Designing a Minibinder for Clostridium Holo-[acyl-carrier-protein] Synthase

The target is holo-[acyl-carrier-protein] synthase from Clostridium, with this sequence: MINFTNEIEYKNKIYLGIDTETVSRIQKLNNDLGEHFLRYIYTNKELEIYKENKTSIGYLACIFSMKESISKLLGTGIVGIKWTHISIEYDKNKSETINLYQSGLNRFKDIGGKKIYSSFSFFGEEVITIAISE

The starting binder is: MRRRYEVPLAGFVVRNNETLKIEREGRTIIVEINPEEDTLRVKYTRPDGNSVLYTYDLKTKELSPIKRIA

Co-folded model of the target and the binder:
């Protein structure tokens, strides 16, 4: 039996990322950089959903912030992971699906991650995103 | 075996019965783990006092509230 002072440290780590973003900041990046910004940050699938659903810049801001939150969860921040190696797909009838590729997937495996749970909230033009994994 | 939880955040690690408070630009994030309830709570509060509380149930693996983009 392991007591308080001699507990073997086991992996009950919970990885957490939290980020906020504003719609106006994403709007400005899109206005200033256009397709360079969009292609750098978003996957083709994310952009298809944006165009097909006639979604607002709020959708882009939410995805942007969620990728930041996931990168913090992975322990690298976004500088350590290519933006398009994180893919967030929203199905109208289901919660979002998060797919990780290449450097993102490798980091997730390194931390022993099993599944990413996520949520977000809007306060006017500000979005807060949260990502959690065990 | 007793569960021990660790949550790395902003260069700190939140452990059982610990509370981490991060304040930036009038915004507050409070993170705490309650091992007796098996919950991780994250409260975000804006400068105007509006807030959201996220609760992750460590047993059922359920995060609330859940939102979907319409």
């Amino acid at each position: 039996m392991i007591n308080f002072t001699n507990e073997i440290e086991y992996k009950n780590k919970i990885y957490l990322g939290i980020d906020t973003e504003t719609v106006s900041r994403i709007q400005k990046l899109n206005n200033d950089l256009g397709e360079h910004f969009l292609r750098y940050i978003y996957t083709n699938k994310e952009l298809e959903i944006y165009k097909e659903n006639k979604t607002s810049i709020g959708y882009l801001a939410c995805i942007f912030s969620m990728k930041e939150s996931i990168s913090k969860l992975l322990g690298t921040g976004i500088v350590g992971i290519k933006w398009t190696h994180i893919s967030i797909e929203y199905d109208k009838n289901k919660s979002e699906t998060i797919n990780l590729y290449q450097s993102g997937l490798n980091r997730f495996k390194d931390i022993g991650g099993k599944k990413i749970y996520s949520s977000f909230s809007f306060f006017g033009e500000e979005v807060i995103t949260i990502a959690i994994s065990e | 075996m007793r569960r021990r939880y660790e949550v790395p955040l902003a260069g700190f690690v939140v452990r059982n019965n610990e509370t981490l408070k991060i304040e930036r630009e009038g915004r507050t994030i409070i993170v705490e783990i309650n091992p007796e309830e098996d919950t991780l709570r994250v409260k975000y509060t804006r400068p105007d006092g509006n807030s959201v509380l996220y609760t992750y149930d460590l047993k059922t693996k359920e995060l609330s509230p859940i939102k979907r983009i319409a």

Every structure and outcome here is a computer model's view of the interface, and none was measured in a lab.

Round 1. Does V42F, in the binder's fifth strand, make it a weaker binder of the target? Prediction: Yes, much weaker. The valine rests against the target's L16 and I130. Phenylalanine also reaches I18 and I132, but the binder shifts, and its E6 loses backbone hydrogen bonds to the target's N12 and I14. The ring suits this greasy patch chemically but is probably too bulky for it. The starting design remains the current lead.

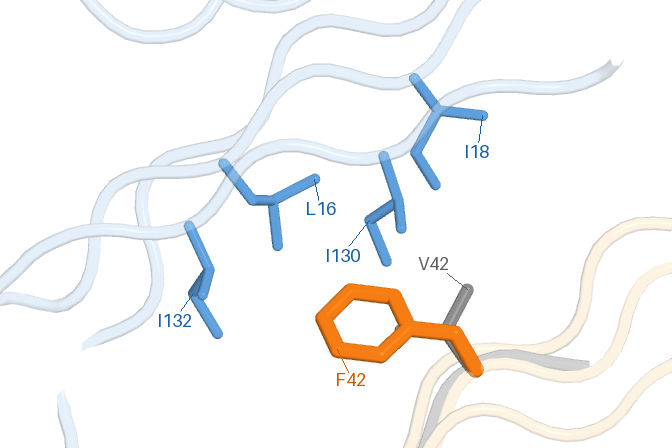
V42F beside the target's L16, I18, I130 and I132, with the old side chain in gray, the new one in orange and target residues in blue. In every panel, a dashed line is a polar contact in that particular model; some don't hold up in repeat predictions, and the text doesn't count them.

Round 2. Does V42I, at the same position, favour binding or disfavour it? Prediction: Neither, it seems. Isoleucine, one carbon larger than valine, keeps the target's L16 but leaves I130. The binder again shifts and loses the E6 backbone bonds, so that loss alone cannot explain the previous result. A modest increase in size seems tolerable, and V42 stays.

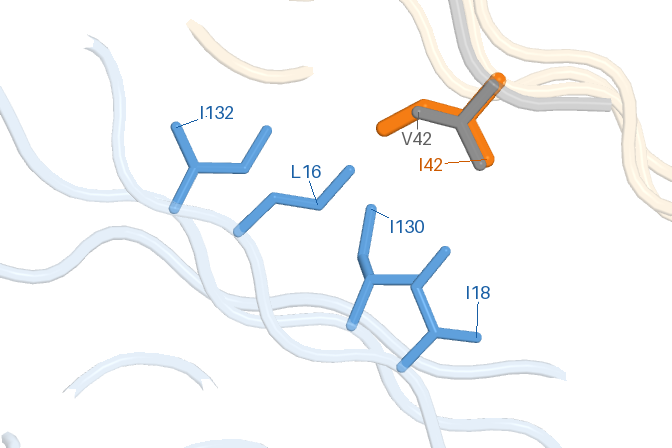
V42I with the target's L16, I18, I130 and I132.

Round 3. Is the Y44I variant, also in the fifth strand, a weaker or stronger partner for the target? Prediction: Stronger, it appears. Tyrosine lies against the target's T20, F123 and I128 and hydrogen-bonds to E126. Isoleucine keeps only I128 and adds I18, while the binder's K67 gains a hydrogen bond to the backbone of target F120. A compact hydrocarbon probably fits these two target isoleucines well enough to outweigh the lost contacts. Y44I is carried forward in the current lead.

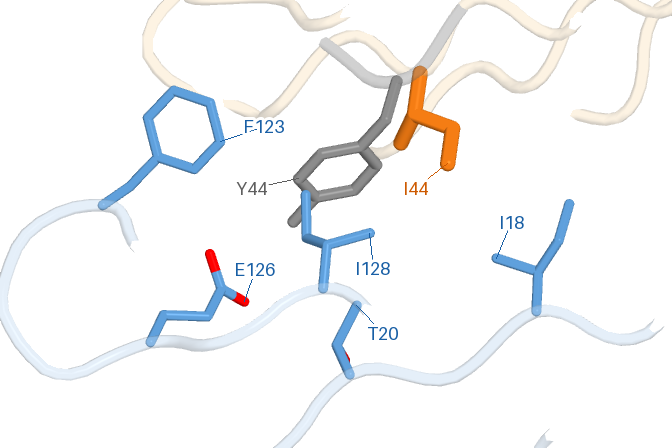
Y44I with the target's I18, T20, F123, E126 and I128.

Round 4. Would you expect E25D, in a binder loop, to loosen its hold on the target? Prediction: No, the hold is unchanged. Neither glutamate nor aspartate makes lasting contact with the target. Shortening the side chain while keeping its charge plausibly matters little away from the interface, and the edit is set aside.

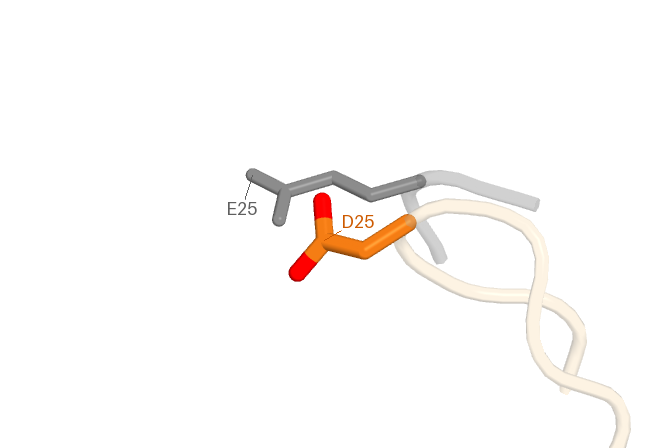
E25D, with no target residue near enough to draw.

Round 5. Does Y54R, in the sixth strand, make this a better binder? Prediction: No, a far worse one. The tyrosine sits against the target's S119, F120 and I130 and makes hydrogen bonds to S121, including its backbone. With arginine, the model cannot place the binder reliably. A flexible, charged chain is probably a poor substitute for a flat ring on this partly hydrophobic surface. Y54 stays.

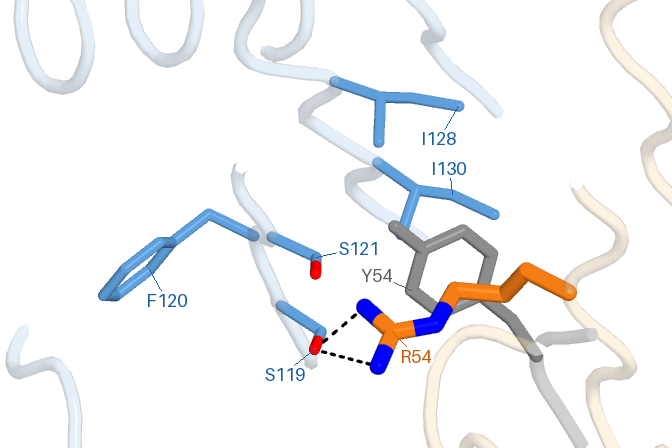
Y54R with the target's S119, F120, S121, I128 and I130.

Round 6. Can you tell whether R4K, in the binder's first strand, damages the interface? Prediction: Binding likely holds. In the current lead, arginine forms a salt bridge with the target's E9 and uses its backbone to hydrogen-bond to N12. Lysine preserves both interactions, as one might expect from another long, positive side chain. With no clear gain, R4 stays.

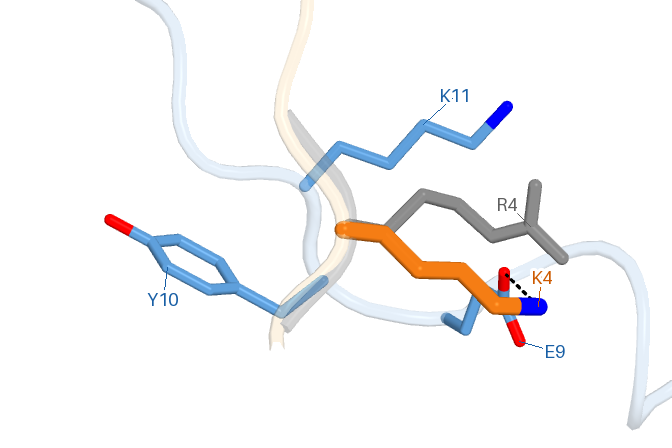
R4K with the target's E9, Y10 and K11.

Round 7. Does P8V, further along the first strand, make this a weaker binder of the target? Prediction: No, binding is about the same. Proline touches the target's Y15 but has no backbone NH to donate. Valine keeps that contact and adds backbone hydrogen bonds to the target's I14 and L16. The binder's L9 also reaches target I18, while its L40 leaves target I14. The new bonds bring no clear net benefit, so the edit is not kept.

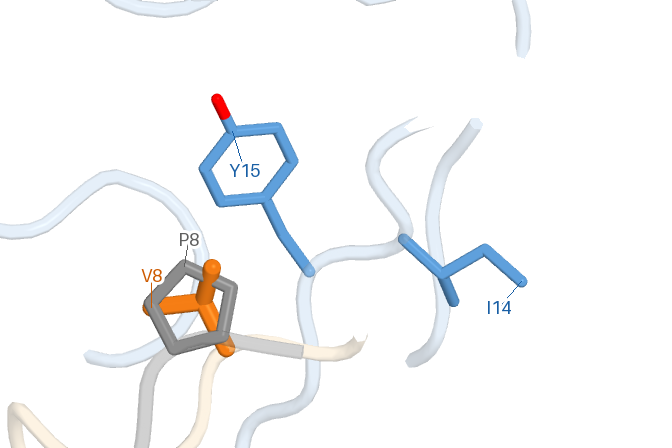
P8V with the target's I14 and Y15.

Round 8. Does K67I, in the loop at the binder's C-terminal end, favour binding or disfavour it? Prediction: It disfavours it strongly. Lysine lies against the target's F120 and hydrogen-bonds to its backbone. Isoleucine makes no lasting target contact, the binder moves, and its Y5 comes away from the target's N12 and I14. The site seems to need lysine's reach and polar tip, so K67 stays.

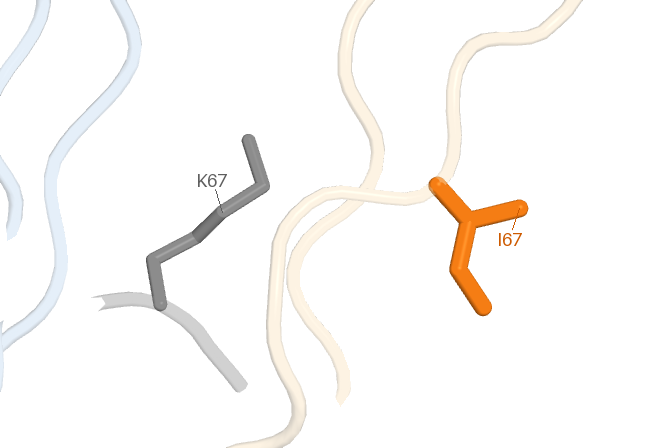
K67I with the two binder models overlaid and no target residue near enough to draw.

Round 9. Is the L40K variant, in the fifth strand, a weaker or stronger partner for the target? Prediction: Much weaker, it appears. Leucine nestles against the target's I14, which lysine only grazes. The binder slides, and its Y5 loses I14 as well. Putting a charge beside this hydrophobic target residue probably disrupts the local packing. The current lead keeps L40.

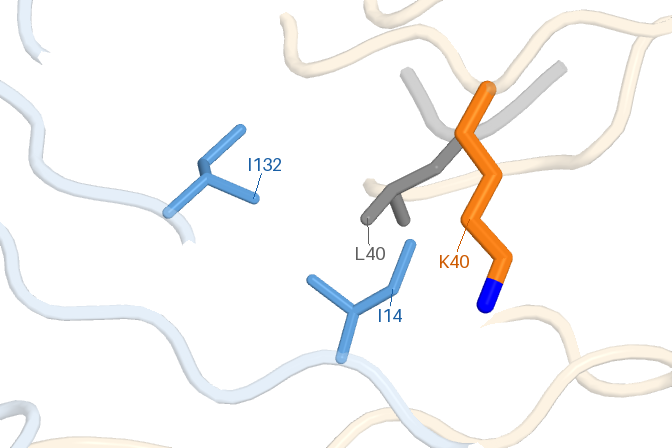
L40K with the target's I14 and I132.

Round 10. Would you expect L63Y, in the seventh strand, to loosen this binder's hold on the target? Prediction: Yes, it loosens greatly. Leucine fits against the target's Y117, S118, S119 and I132. With tyrosine, no dependable arrangement of the complex emerges, so there are no new contacts to read. The longer, rigid side chain may simply lack room. L63 stays.

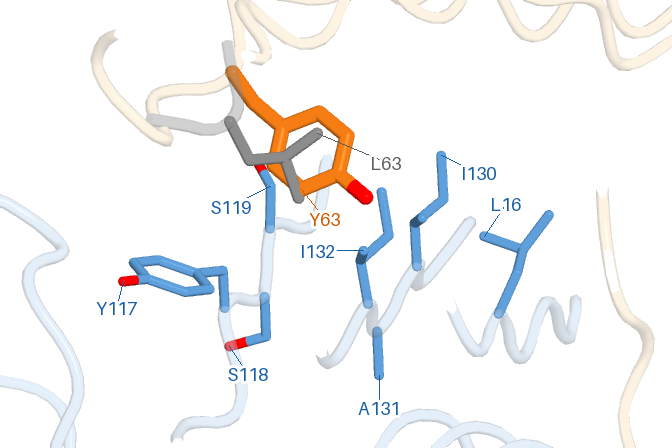
L63Y with the target's Y117, S118, S119 and I132 among the surrounding residues.

Round 11. Does K61F, also in the seventh strand, make this a better binder? Prediction: No, a far worse one. Lysine forms a salt bridge with the target's E134. Phenylalanine touches both E134 and Y117 but cannot pair with the charge, and the binder shifts, losing first-strand contacts with target N12. The aromatic contact apparently cannot replace the ionic one, and K61 is retained.

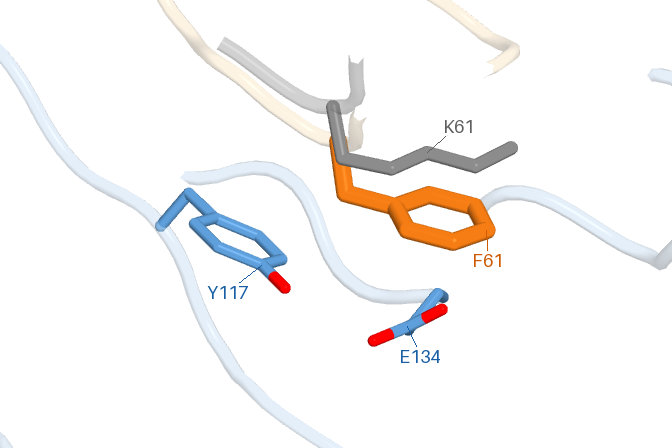
K61F with the target's Y117 and E134.

Round 12. Can you tell whether I69L, near the binder's C-terminus, damages the interface? Prediction: Binding likely holds. Isoleucine packs among the target's Y59, C62, I63, E96 and F120. Leucine keeps all of that packing except against E96, and the backbone hydrogen bond to E96 survives. This largely hydrophobic pocket seems to accept either isomer, and the current lead keeps I69.

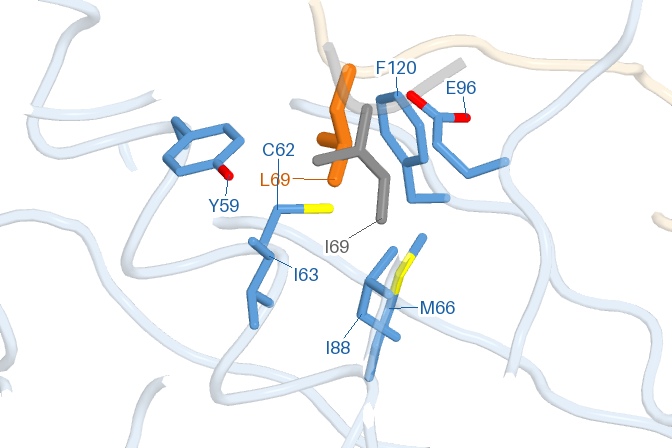
I69L with the target's Y59, C62, I63, E96 and F120 among the surrounding residues.

Round 13. Does R68K, in the same terminal loop, make this a weaker binder of the target? Prediction: No, binding is essentially unchanged. Arginine lies along the target's K94 and hydrogen-bonds to its backbone. Lysine keeps the hydrogen bond and leans on target E96 instead. Either long, positive hydrogen-bond donor appears to serve, so the edit is not adopted.

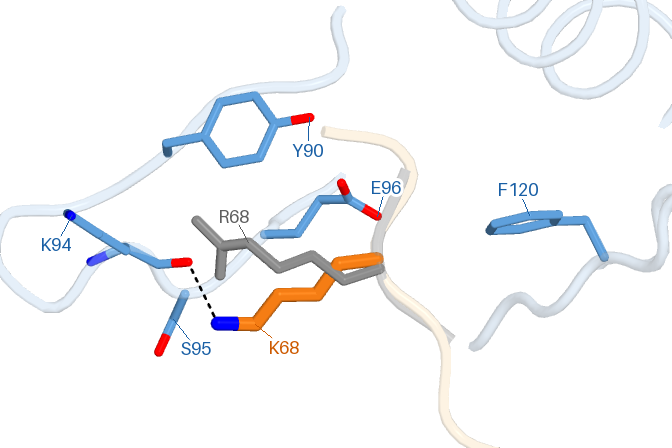
R68K with the target's Y90, K94, S95, E96 and F120.

Round 14. Does Y54F, in the sixth strand, favour binding or disfavour it? Prediction: It disfavours it. Phenylalanine keeps tyrosine's contacts with the target's S119, F120 and I130 and adds I128, but without the hydroxyl it loses the hydrogen bonds to S121. The binder also shifts. The predicted setback is smaller than with arginine, suggesting that the ring and the hydroxyl each contribute. Y54 stays.

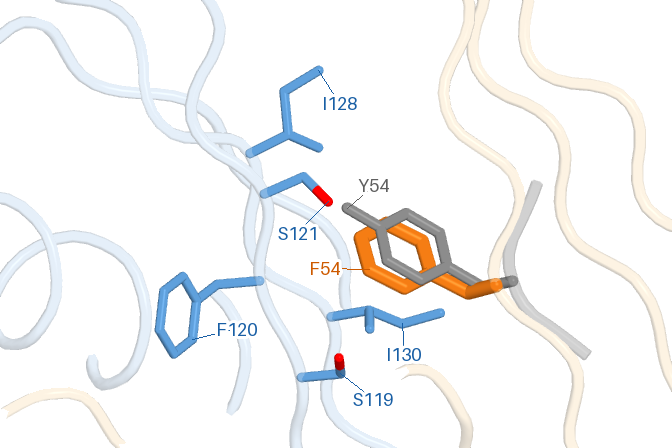
Y54F with the target's S119, F120, S121, I128 and I130.

Round 15. Is the I44T variant, in the fifth strand, a weaker or stronger partner for the target? Prediction: Much weaker, it appears. Isoleucine bridges the target's I18 and I128, whereas threonine leaves the model unsure where the binder belongs. Threonine branches the same way but is smaller and polar. Taken with the original tyrosine, this suggests the site wants a medium-sized, fully nonpolar side chain. I44 is retained.

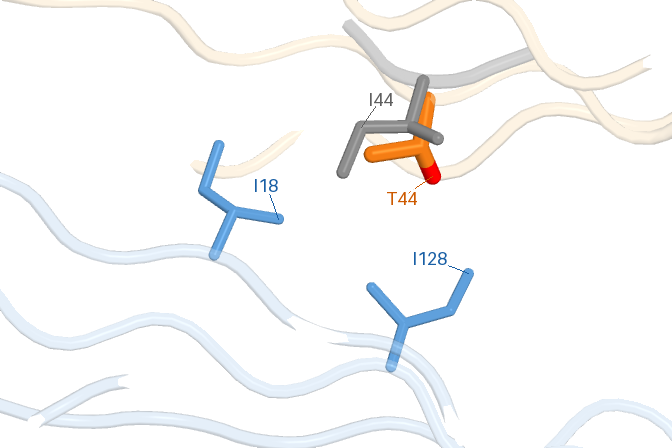
I44T with the target's I18 and I128.

Round 16. Would you expect R27E, in the fourth strand, to loosen this binder's hold on the target? Prediction: Yes, it loosens greatly. Arginine touches the target's T20 and forms a salt bridge with E126. With glutamate, the model finds no convincing complex. Reversing the charge probably turns attraction to E126 into repulsion, and the current lead keeps R27.

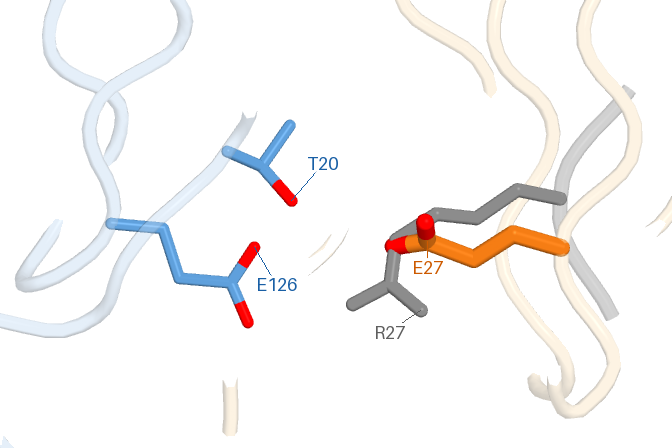
R27E with the target's T20 and E126.

Round 17. Does R68A, in the terminal loop, make this a better binder? Prediction: No, a worse one. Alanine gives up arginine's hydrogen bond to the backbone of target K94 and only brushes K94 and F120. The binder settles differently, and its Y5 loses the target's N12 and I14. Since lysine keeps that hydrogen bond and is tolerated, a long donor seems to be what matters. R68 stays.

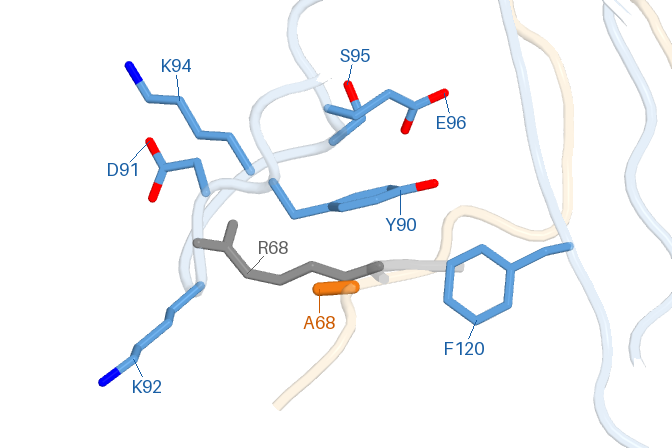
R68A with the target's K94, E96 and F120 among the surrounding residues.

Round 18. Can you tell whether P8L, in the first strand, damages the interface? Prediction: No, it likely benefits binding. Leucine keeps proline's contact with the target's Y15, adds packing against K13 and makes backbone hydrogen bonds to I14 and L16. The binder's L9 also reaches target I18. Valine gains the same bonds and L9 contact without a clear benefit, so the difference may lie in leucine reaching K13, or in the binder's L40 staying on target I14. P8L joins the current lead.

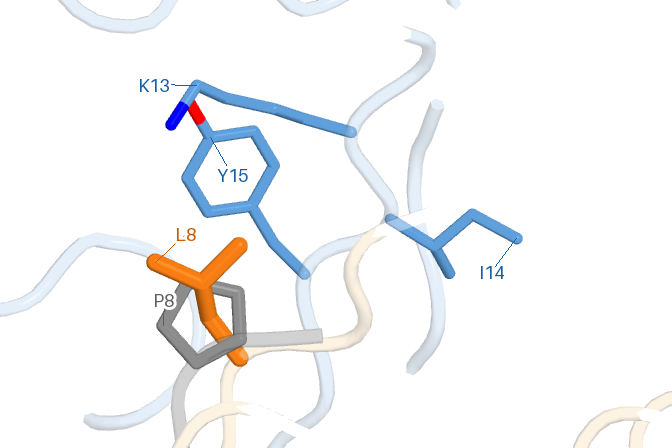
P8L with the target's K13, I14 and Y15.

The best design overall carries Y44I and P8L. It is predicted to bind far better than the starting design, and its interface is modelled with confidence. Its sequence is: MRRRYEVLLAGFVVRNNETLKIEREGRTIIVEINPEEDTLRVKITRPDGNSVLYTYDLKTKELSPIKRIA

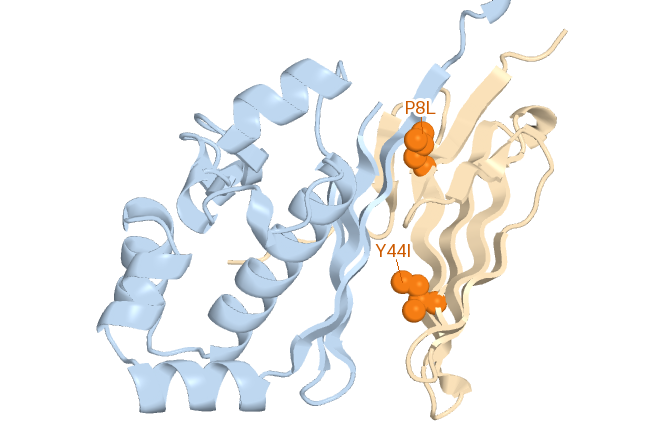
The whole final complex, with the target in pale blue, the binder in pale orange and the side chains that differ from the start as orange spheres.

What does this target want from a binder? The predictions favour a first strand that pairs its backbone with the target's N12, I14 and L16, with leucine at binder position 8 lying against target K13 and Y15. Across the hydrophobic face formed by the target's I14, L16, I18, I128 and I130, they favour moderately sized aliphatic side chains: leucine at binder position 40, valine or isoleucine at 42 and isoleucine at 44. Leucine also suits position 63, against target Y117 and I132, and either isoleucine or leucine suits 69, beside target Y59 and F120.

Around that packing, the predictions favour specific polar partners. The binder's Y54 offers both a ring and a hydroxyl for target S121, while its R27 and K61 pair with the target's E126 and E134. The binder's K67 and a long basic residue at 68 reach the backbones of target F120 and K94, and either arginine or lysine serves at binder position 4.

The predictions argue against aromatic rings at binder positions 42, 44 and 63, lysine at 40, threonine at 44, and removing or reversing the charges that face the target's glutamates. They also discourage giving up the side-chain hydrogen bonds at 54, 67 and 68. A variant that touches more target residues can still be a poorer predicted binder when its size or chemistry does not suit the site.